# Interface substitutions in a nanobody designed against a phosphotransferase system protein

The target is a bacterial phosphotransferase system protein: MKKINILVACGSGIATSTLAADEVKSVCQEYGIDNYQIIKSSMQELQSAAKEADVILTTSVYRGTLSKPYLSVSSFITGINEEKTRAKLGELLQEVTQSNNG

The starting nanobody, numbered sequentially along its chain, is: EVQLVESGGGVVQPGRSLRLSCAASGFPVNGRGLHWVRQAPGKGLEWIGNIYSNGDLDYNPSLKSLVTISRDDSTNTLYLQMNSLRAEDTAIYYCARDAFDFENYRFILGYWGKGTLVTVSS

Computed backbone of the complex, before any changes:
Amino acid sequence: MKKINILVACGSGIATSTLAADEVKSVCQEYGIDNYQIIKSSMQELQSAAKEADVILTTSVYRGTLSKPYLSVSSFITGINEEKTRAKLGELLQEVTQSNNG
Amino acid sequence: EVQLVESGGGVVQPGRSLRLSCAASGFPVNGRGLHWVRQAPGKGLEWIGNIYSNGDLDYNPSLKSLVTISRDDSTNTLYLQMNSLRAEDTAIYYCARDAFDFENYRFILGYWGKGTLVTVSS
Repeated sequence: MKKINILVACGSGIATSTLAADEVKSVCQEYGIDNYQIIKSSMQELQSAAKEADVILTTSVYRGTLSKPYLSVSSFITGINEEKTRAKLGELLQEVTQSNNG
Repeated sequence: EVQLVESGGGVVQPGRSLRLSCAASGFPVNGRGLHWVRQAPGKGLEWIGNIYSNGDLDYNPSLKSLVTISRDDSTNTLYLQMNSLRAEDTAIYYCARDAFDFENYRFILGYWGKGTLVTVSS
């Protein structure tokens, strides 16, 4: 199976990127996504880092245009509606895994 | 092949309750988001609500007190319970499933059933 590169882009410090990455790992386990790599970046580096990503996740609102699948995971930081965000992330990762764009 | 088949529609009197079913095949109902949508005669589509793959729910705020969405994973079936039906609830009721649009990078309602007609008439 092809490895999925999951980019987690953070607008704040290292603690929020670690928290978000831990939640992403938990979602991968819950939804049976076994072959992945998490790549962390800042929001300033997002466009450059996105070139290597299969899925882009941000911990703050991003208002620009991206040419890759994207989801805001700010709820992992705020704690508000995090279960709904986990469900959408899991569904997205399964869609990306099942496509041939790995 | 993904298929969604609604049933349970018919003619009901105002004030009655009705439960609609949506039999799903080709995917597990706990693997994707599922929605109920209706269309009254001569009107546009009205979203009723959805159940997430993990069981969480969202409802159209104007309908929240009148409807309940549920799911039975063992029979692969989605349900819509409607209470205190009114003439304005006359519509074709559709179930629909999320799909990811890789051209626009967003979820859309990509799979639809044929619908089941509910007529509320005295």

All structures and binding effects described here are computed predictions, and none has been measured.

## The CDR1 loop

The first design substitutes G31R in the binder's CDR1, where glycine only grazes target E91 and Q94. Predicted binding is much stronger, and this design becomes the running best. The arginine lies against target Y31 and hydrogen-bonds to the backbone of target E30. Binder S53 also settles against Y31, although binder R32 loses a hydrogen bond to Q94. The long side chain probably helps by reaching surface that glycine leaves uncovered.

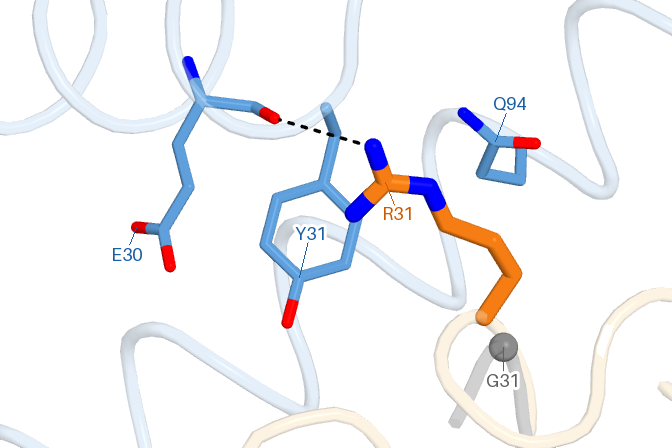
G31R beside target E30, Y31 and Q94, with the old residue in gray, the new one in orange and target residues in blue. Each close-up shows one of several predicted models, with close polar atoms joined by dashes; only those that persist from model to model count as bonds in the text.

G33T replaces another glycine, one in marginal contact with target E91. The substitution is computed to be favorable and is carried forward. T33 hydrogen-bonds to target K88 and E91, its backbone also bonds to E91, and binder R32 regains its bond to target Q94. A small hydroxyl-bearing side chain appears well suited to this pair of opposite charges.

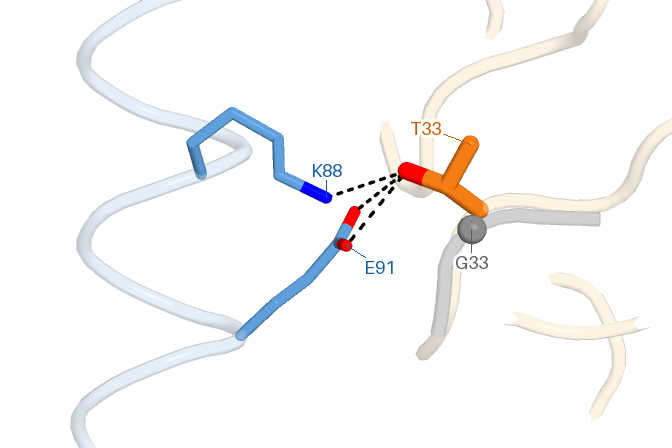
G33T with target K88 and E91.

## CDR2 and CDR3 along the helical face

In CDR2, binder N54 hydrogen-bonds to the backbone of target E83 and rests on A87. The N54K design comes out behind the running best in the prediction. Lysine turns toward target E30 and Y31, touching both and forming a salt bridge with E30. The new ion pair apparently does not repay the loss of the asparagine's contacts.

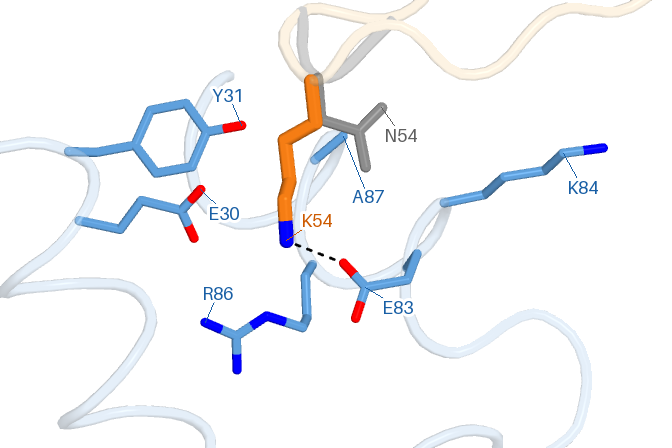
N54K among target E30, Y31, E83 and A87.

N54Y puts an aromatic ring in place of the same asparagine, next to target E83 and A87. Predicted binding is far weaker. The complex cannot be modelled reliably, so no new contacts can be assigned; the ring may be too bulky for a site that accommodates a short amide.

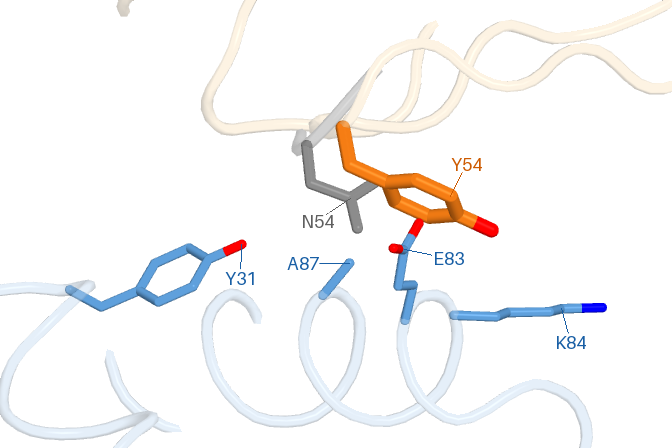
N54Y with target Y31, E83, K84 and A87.

In CDR3, F100Y adds a hydroxyl to a ring that sits against target P69, L92 and E95. This is predicted to stabilize the complex, and Y100 joins R31 and T33 in the running best. Tyrosine keeps the same partners, while binder R31 gains contact with target Q94. No new hydrogen bond appears, and the contacts do not clearly explain the gain.

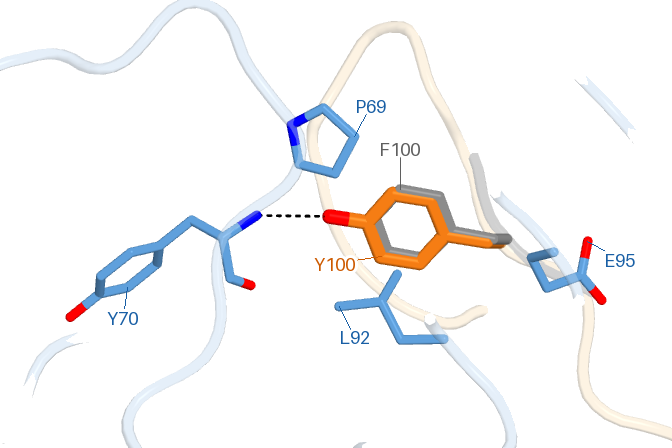
F100Y against target P69, Y70, L92 and E95.

N54V exchanges the amide bonded to the backbone of target E83 for a nonpolar branch of similar size. The substitution is computed to be unfavorable. Valine touches target E83 and A87 but cannot supply the hydrogen bond, and binder R31 loses contact with target Q94. Together with the lysine and tyrosine variants, this suggests that position 54 needs a compact hydrogen-bond donor.

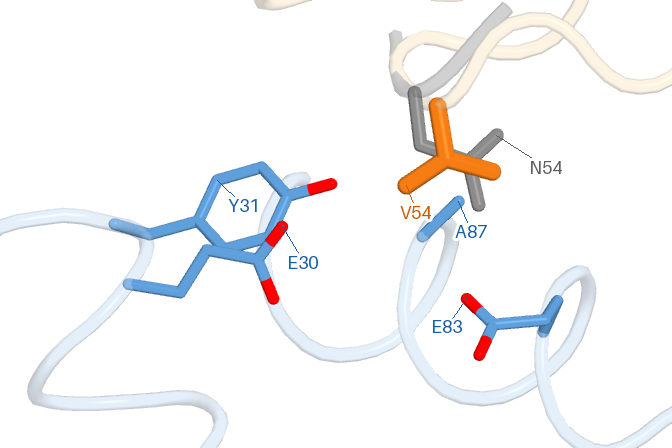
N54V near target E30, Y31, E83 and A87.

Nearby, binder D56 leans on target K84. With D56V, predicted binding is essentially unchanged, and the running best keeps its aspartate. Valine also meets K84, although binder N54 loses contact with target A87. The negative charge at position 56 therefore seems to contribute little.

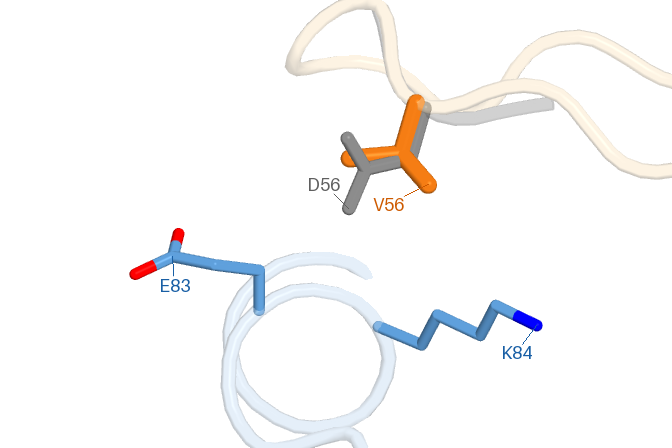
D56V beside target E83 and K84.

## CDR3 between the target's loop and helix

F102V shortens a binder side chain that contacts P69 in a target loop and E95, V96 and S99 in the adjacent helix. It is predicted to diminish binding sharply. Valine merely brushes target S67, K68 and P69, binder Y100 loses contact with E95, and binder Y105 shifts from S67 to target L66. The phenyl ring probably spans the gap between loop and helix and helps position its neighbors.

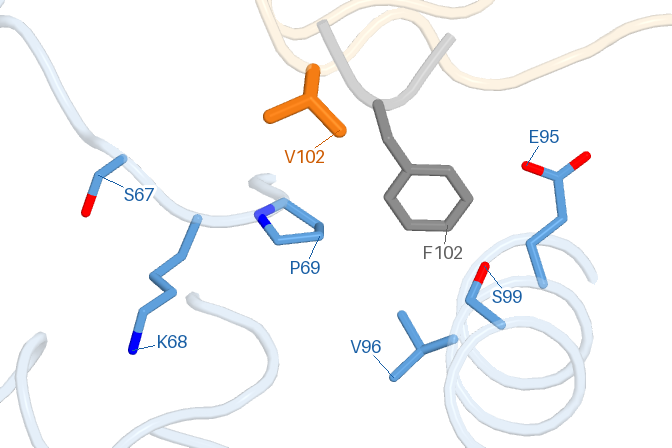
F102V with target S67, K68, P69, E95, V96 and S99.

Binder Y105 lies along target S67, K68 and P69 and hydrogen-bonds to the S67 backbone. Removing its side chain with Y105G is predicted to destabilize the complex. Glycine offers only a glancing contact with target Y70. Lost coverage of the loop is the likely cause, perhaps compounded by a more flexible CDR3.

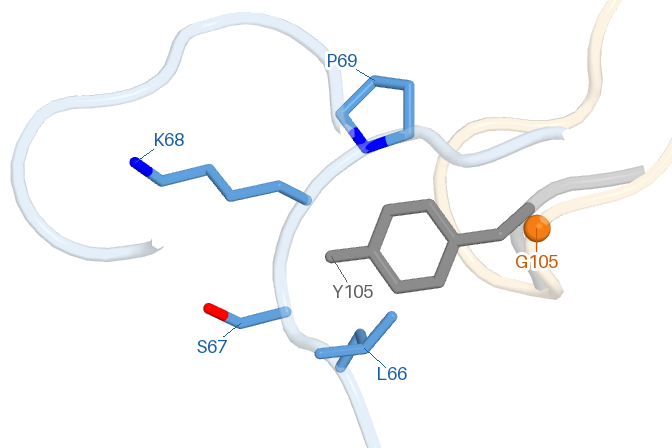
Y105G alongside target L66, S67, K68 and P69.

D98E lengthens a binder residue that forms a salt bridge with target K88 while lying near the like charge of E91. The design comes out level with the running best in the prediction and is not retained. Glutamate preserves both the attraction and the potential repulsion, which may explain the tie, although binder S53 loses its packing against target Y31.

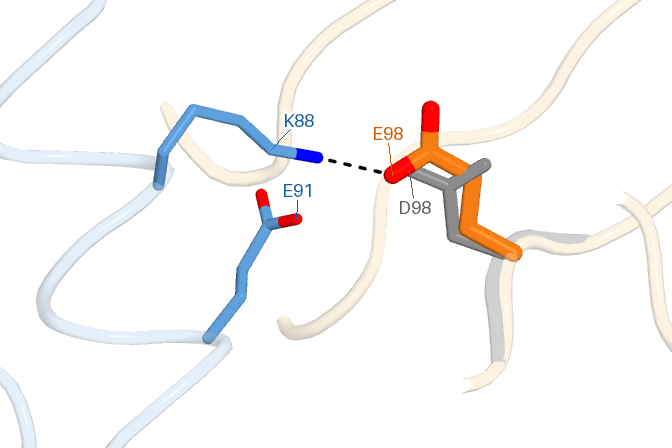
D98E near target K88 and E91.

G110A adds a methyl group at a binder position with no persistent target contact. The computed effect is neutral, so glycine stays. Alanine likewise makes no lasting contact. Elsewhere, binder R97 loses its salt bridge to target E95, binder Y100 trades packing for a backbone hydrogen bond to E95, and binder F107 loses contact with target E91. These shifts seem to be minor or to offset one another.

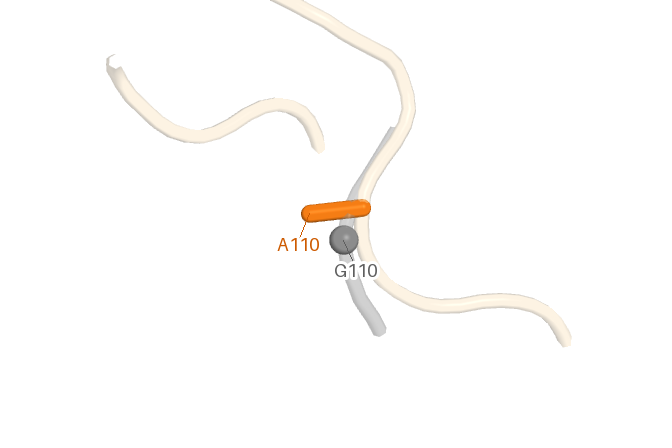
G110A, with no target residue close enough to be drawn.

Y100N replaces the ring resting on target P69, L92 and E95 with a small amide. This design falls far behind in the prediction, and no dependable binding arrangement emerges. Since both phenylalanine and tyrosine are accommodated, the position probably needs a broad ring to cover the nonpolar proline and leucine.

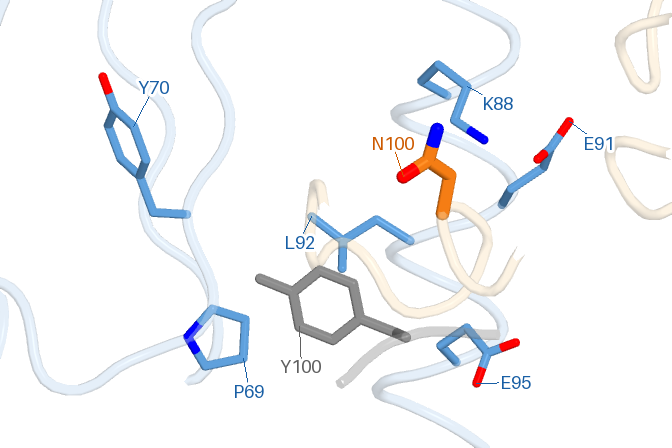
Y100N laid onto the earlier design's pose, with target P69, Y70, K88, E91, L92 and E95.

F102Y adds a hydroxyl to the ring that touches target P69, E95, V96 and S99. Predicted binding is weaker. Tyrosine retains only P69, while binder Y105 loses that proline and binder F107 loses target E91. Unlike position 100, this site may lack room for a polar group at the ring's tip.

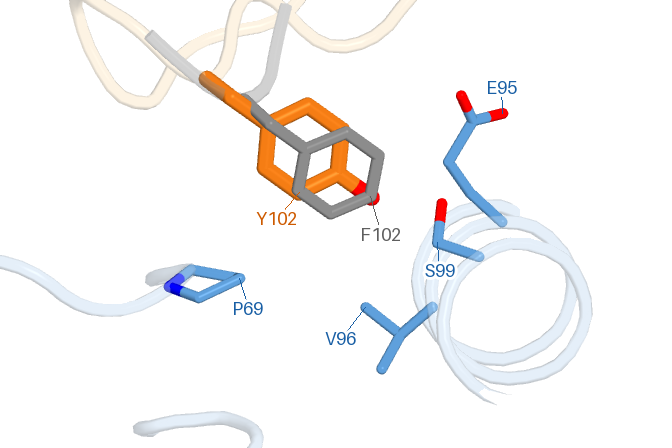
F102Y with target P69, E95, V96 and S99.

Binder F107 covers target K88, E91 and L92, and F107W enlarges its ring. The prediction shows no appreciable difference, and phenylalanine is kept. Tryptophan holds the same partners and extends to target E95, against which binder R32 also gains packing. The site evidently tolerates more bulk without rewarding it.

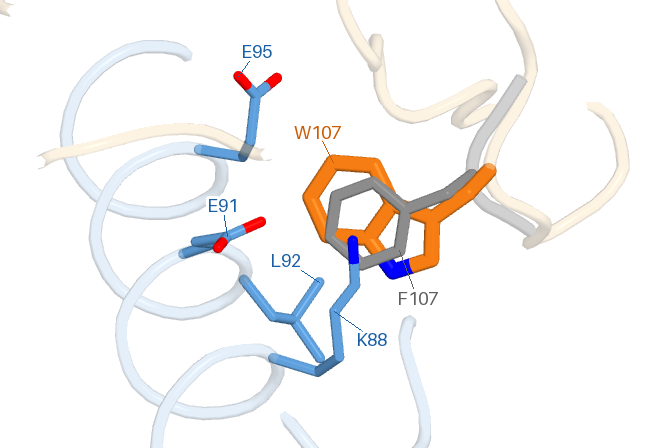
F107W against target K88, E91, L92 and E95.

## The hydroxyl-bearing residues of CDR2

Y52S removes a binder ring that lies across target K84, A87 and K88. The substitution is computed to be unfavorable. Serine scarcely reaches target A87 and E91; binder T33 also loses its hydrogen bond to K88, and binder D58 its salt bridge to K84. The ring may hold both lysines in place for their polar partners.

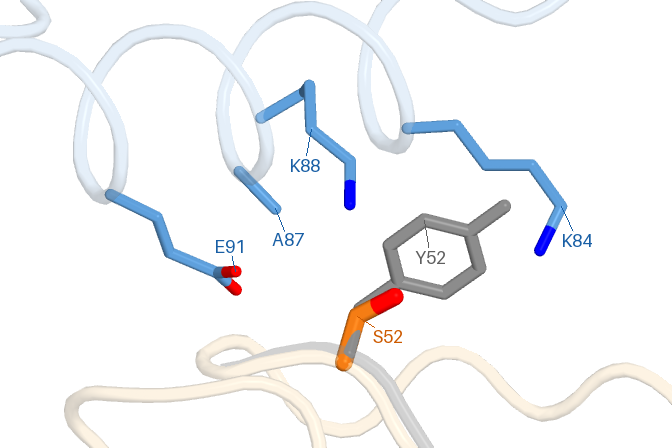
Y52S with target K84, A87, K88 and E91.

Binder S53 nestles against target Y31 and E91, hydrogen-bonding to both and adding a backbone bond to E91. S53R is predicted to destabilize the complex severely, and the binder's placement becomes uncertain. Although arginine could in principle pair with E91, it is probably too large for the space that serine occupies.

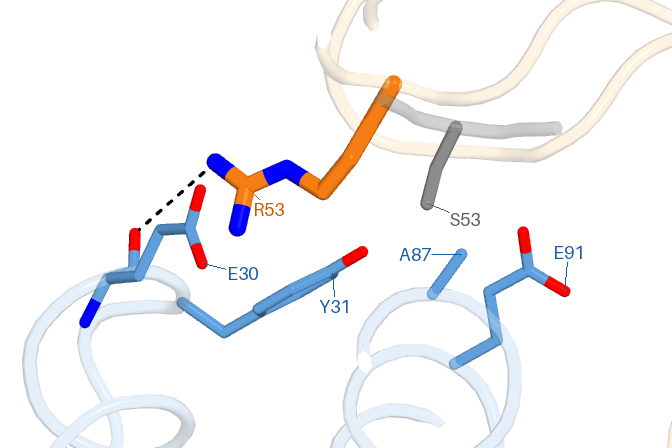
S53R among target E30, Y31, A87 and E91.

## The interface as a whole

The overall best design carries G31R, G33T and F100Y, and its predicted binding is much stronger than that of the starting nanobody. Its sequence is: EVQLVESGGGVVQPGRSLRLSCAASGFPVNRRTLHWVRQAPGKGLEWIGNIYSNGDLDYNPSLKSLVTISRDDSTNTLYLQMNSLRAEDTAIYYCARDAYDFENYRFILGYWGKGTLVTVSS

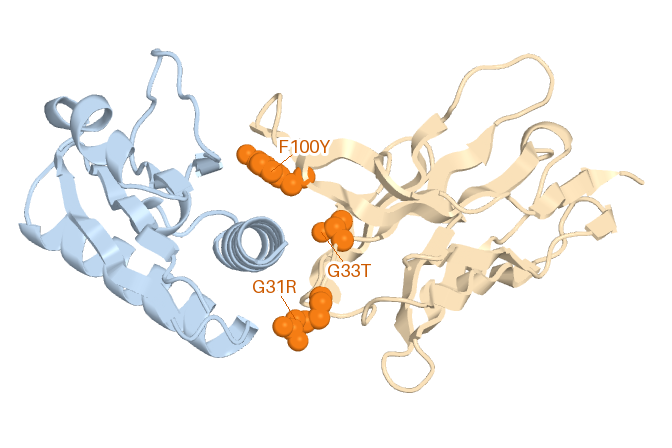
The whole complex, with the target in pale blue, the binder in pale orange and side chains that differ from the start as orange spheres.

The predictions favor a binder that lays aromatic CDR3 residues across the target's S67–P69 loop and the helix around L92 and V96. Tyrosine is preferred at binder position 100, phenylalanine at 102, and tyrosine over glycine at 105, while 107 accepts phenylalanine or tryptophan. In CDR2, Y52 supplies another ring over target K84, A87 and K88.

Around these rings, the predictions favor compact polar side chains: binder T33 for target K88 and E91, binder S53 for target Y31 and E91, and binder N54 for the backbone of target E83. Arginine is preferred to glycine at binder position 31, although its modelled partners vary, and in the best design it rests on target Q94. Binder positions 56, 98 and 110 tolerate the substitutions tried, with no predicted gain.

The changes to avoid are shrinking the binder's rings at 52, 100, 102 or 105, adding a hydroxyl at 102, placing bulky residues at 53 or 54, and giving up the hydrogen bond from N54, even in exchange for a salt bridge.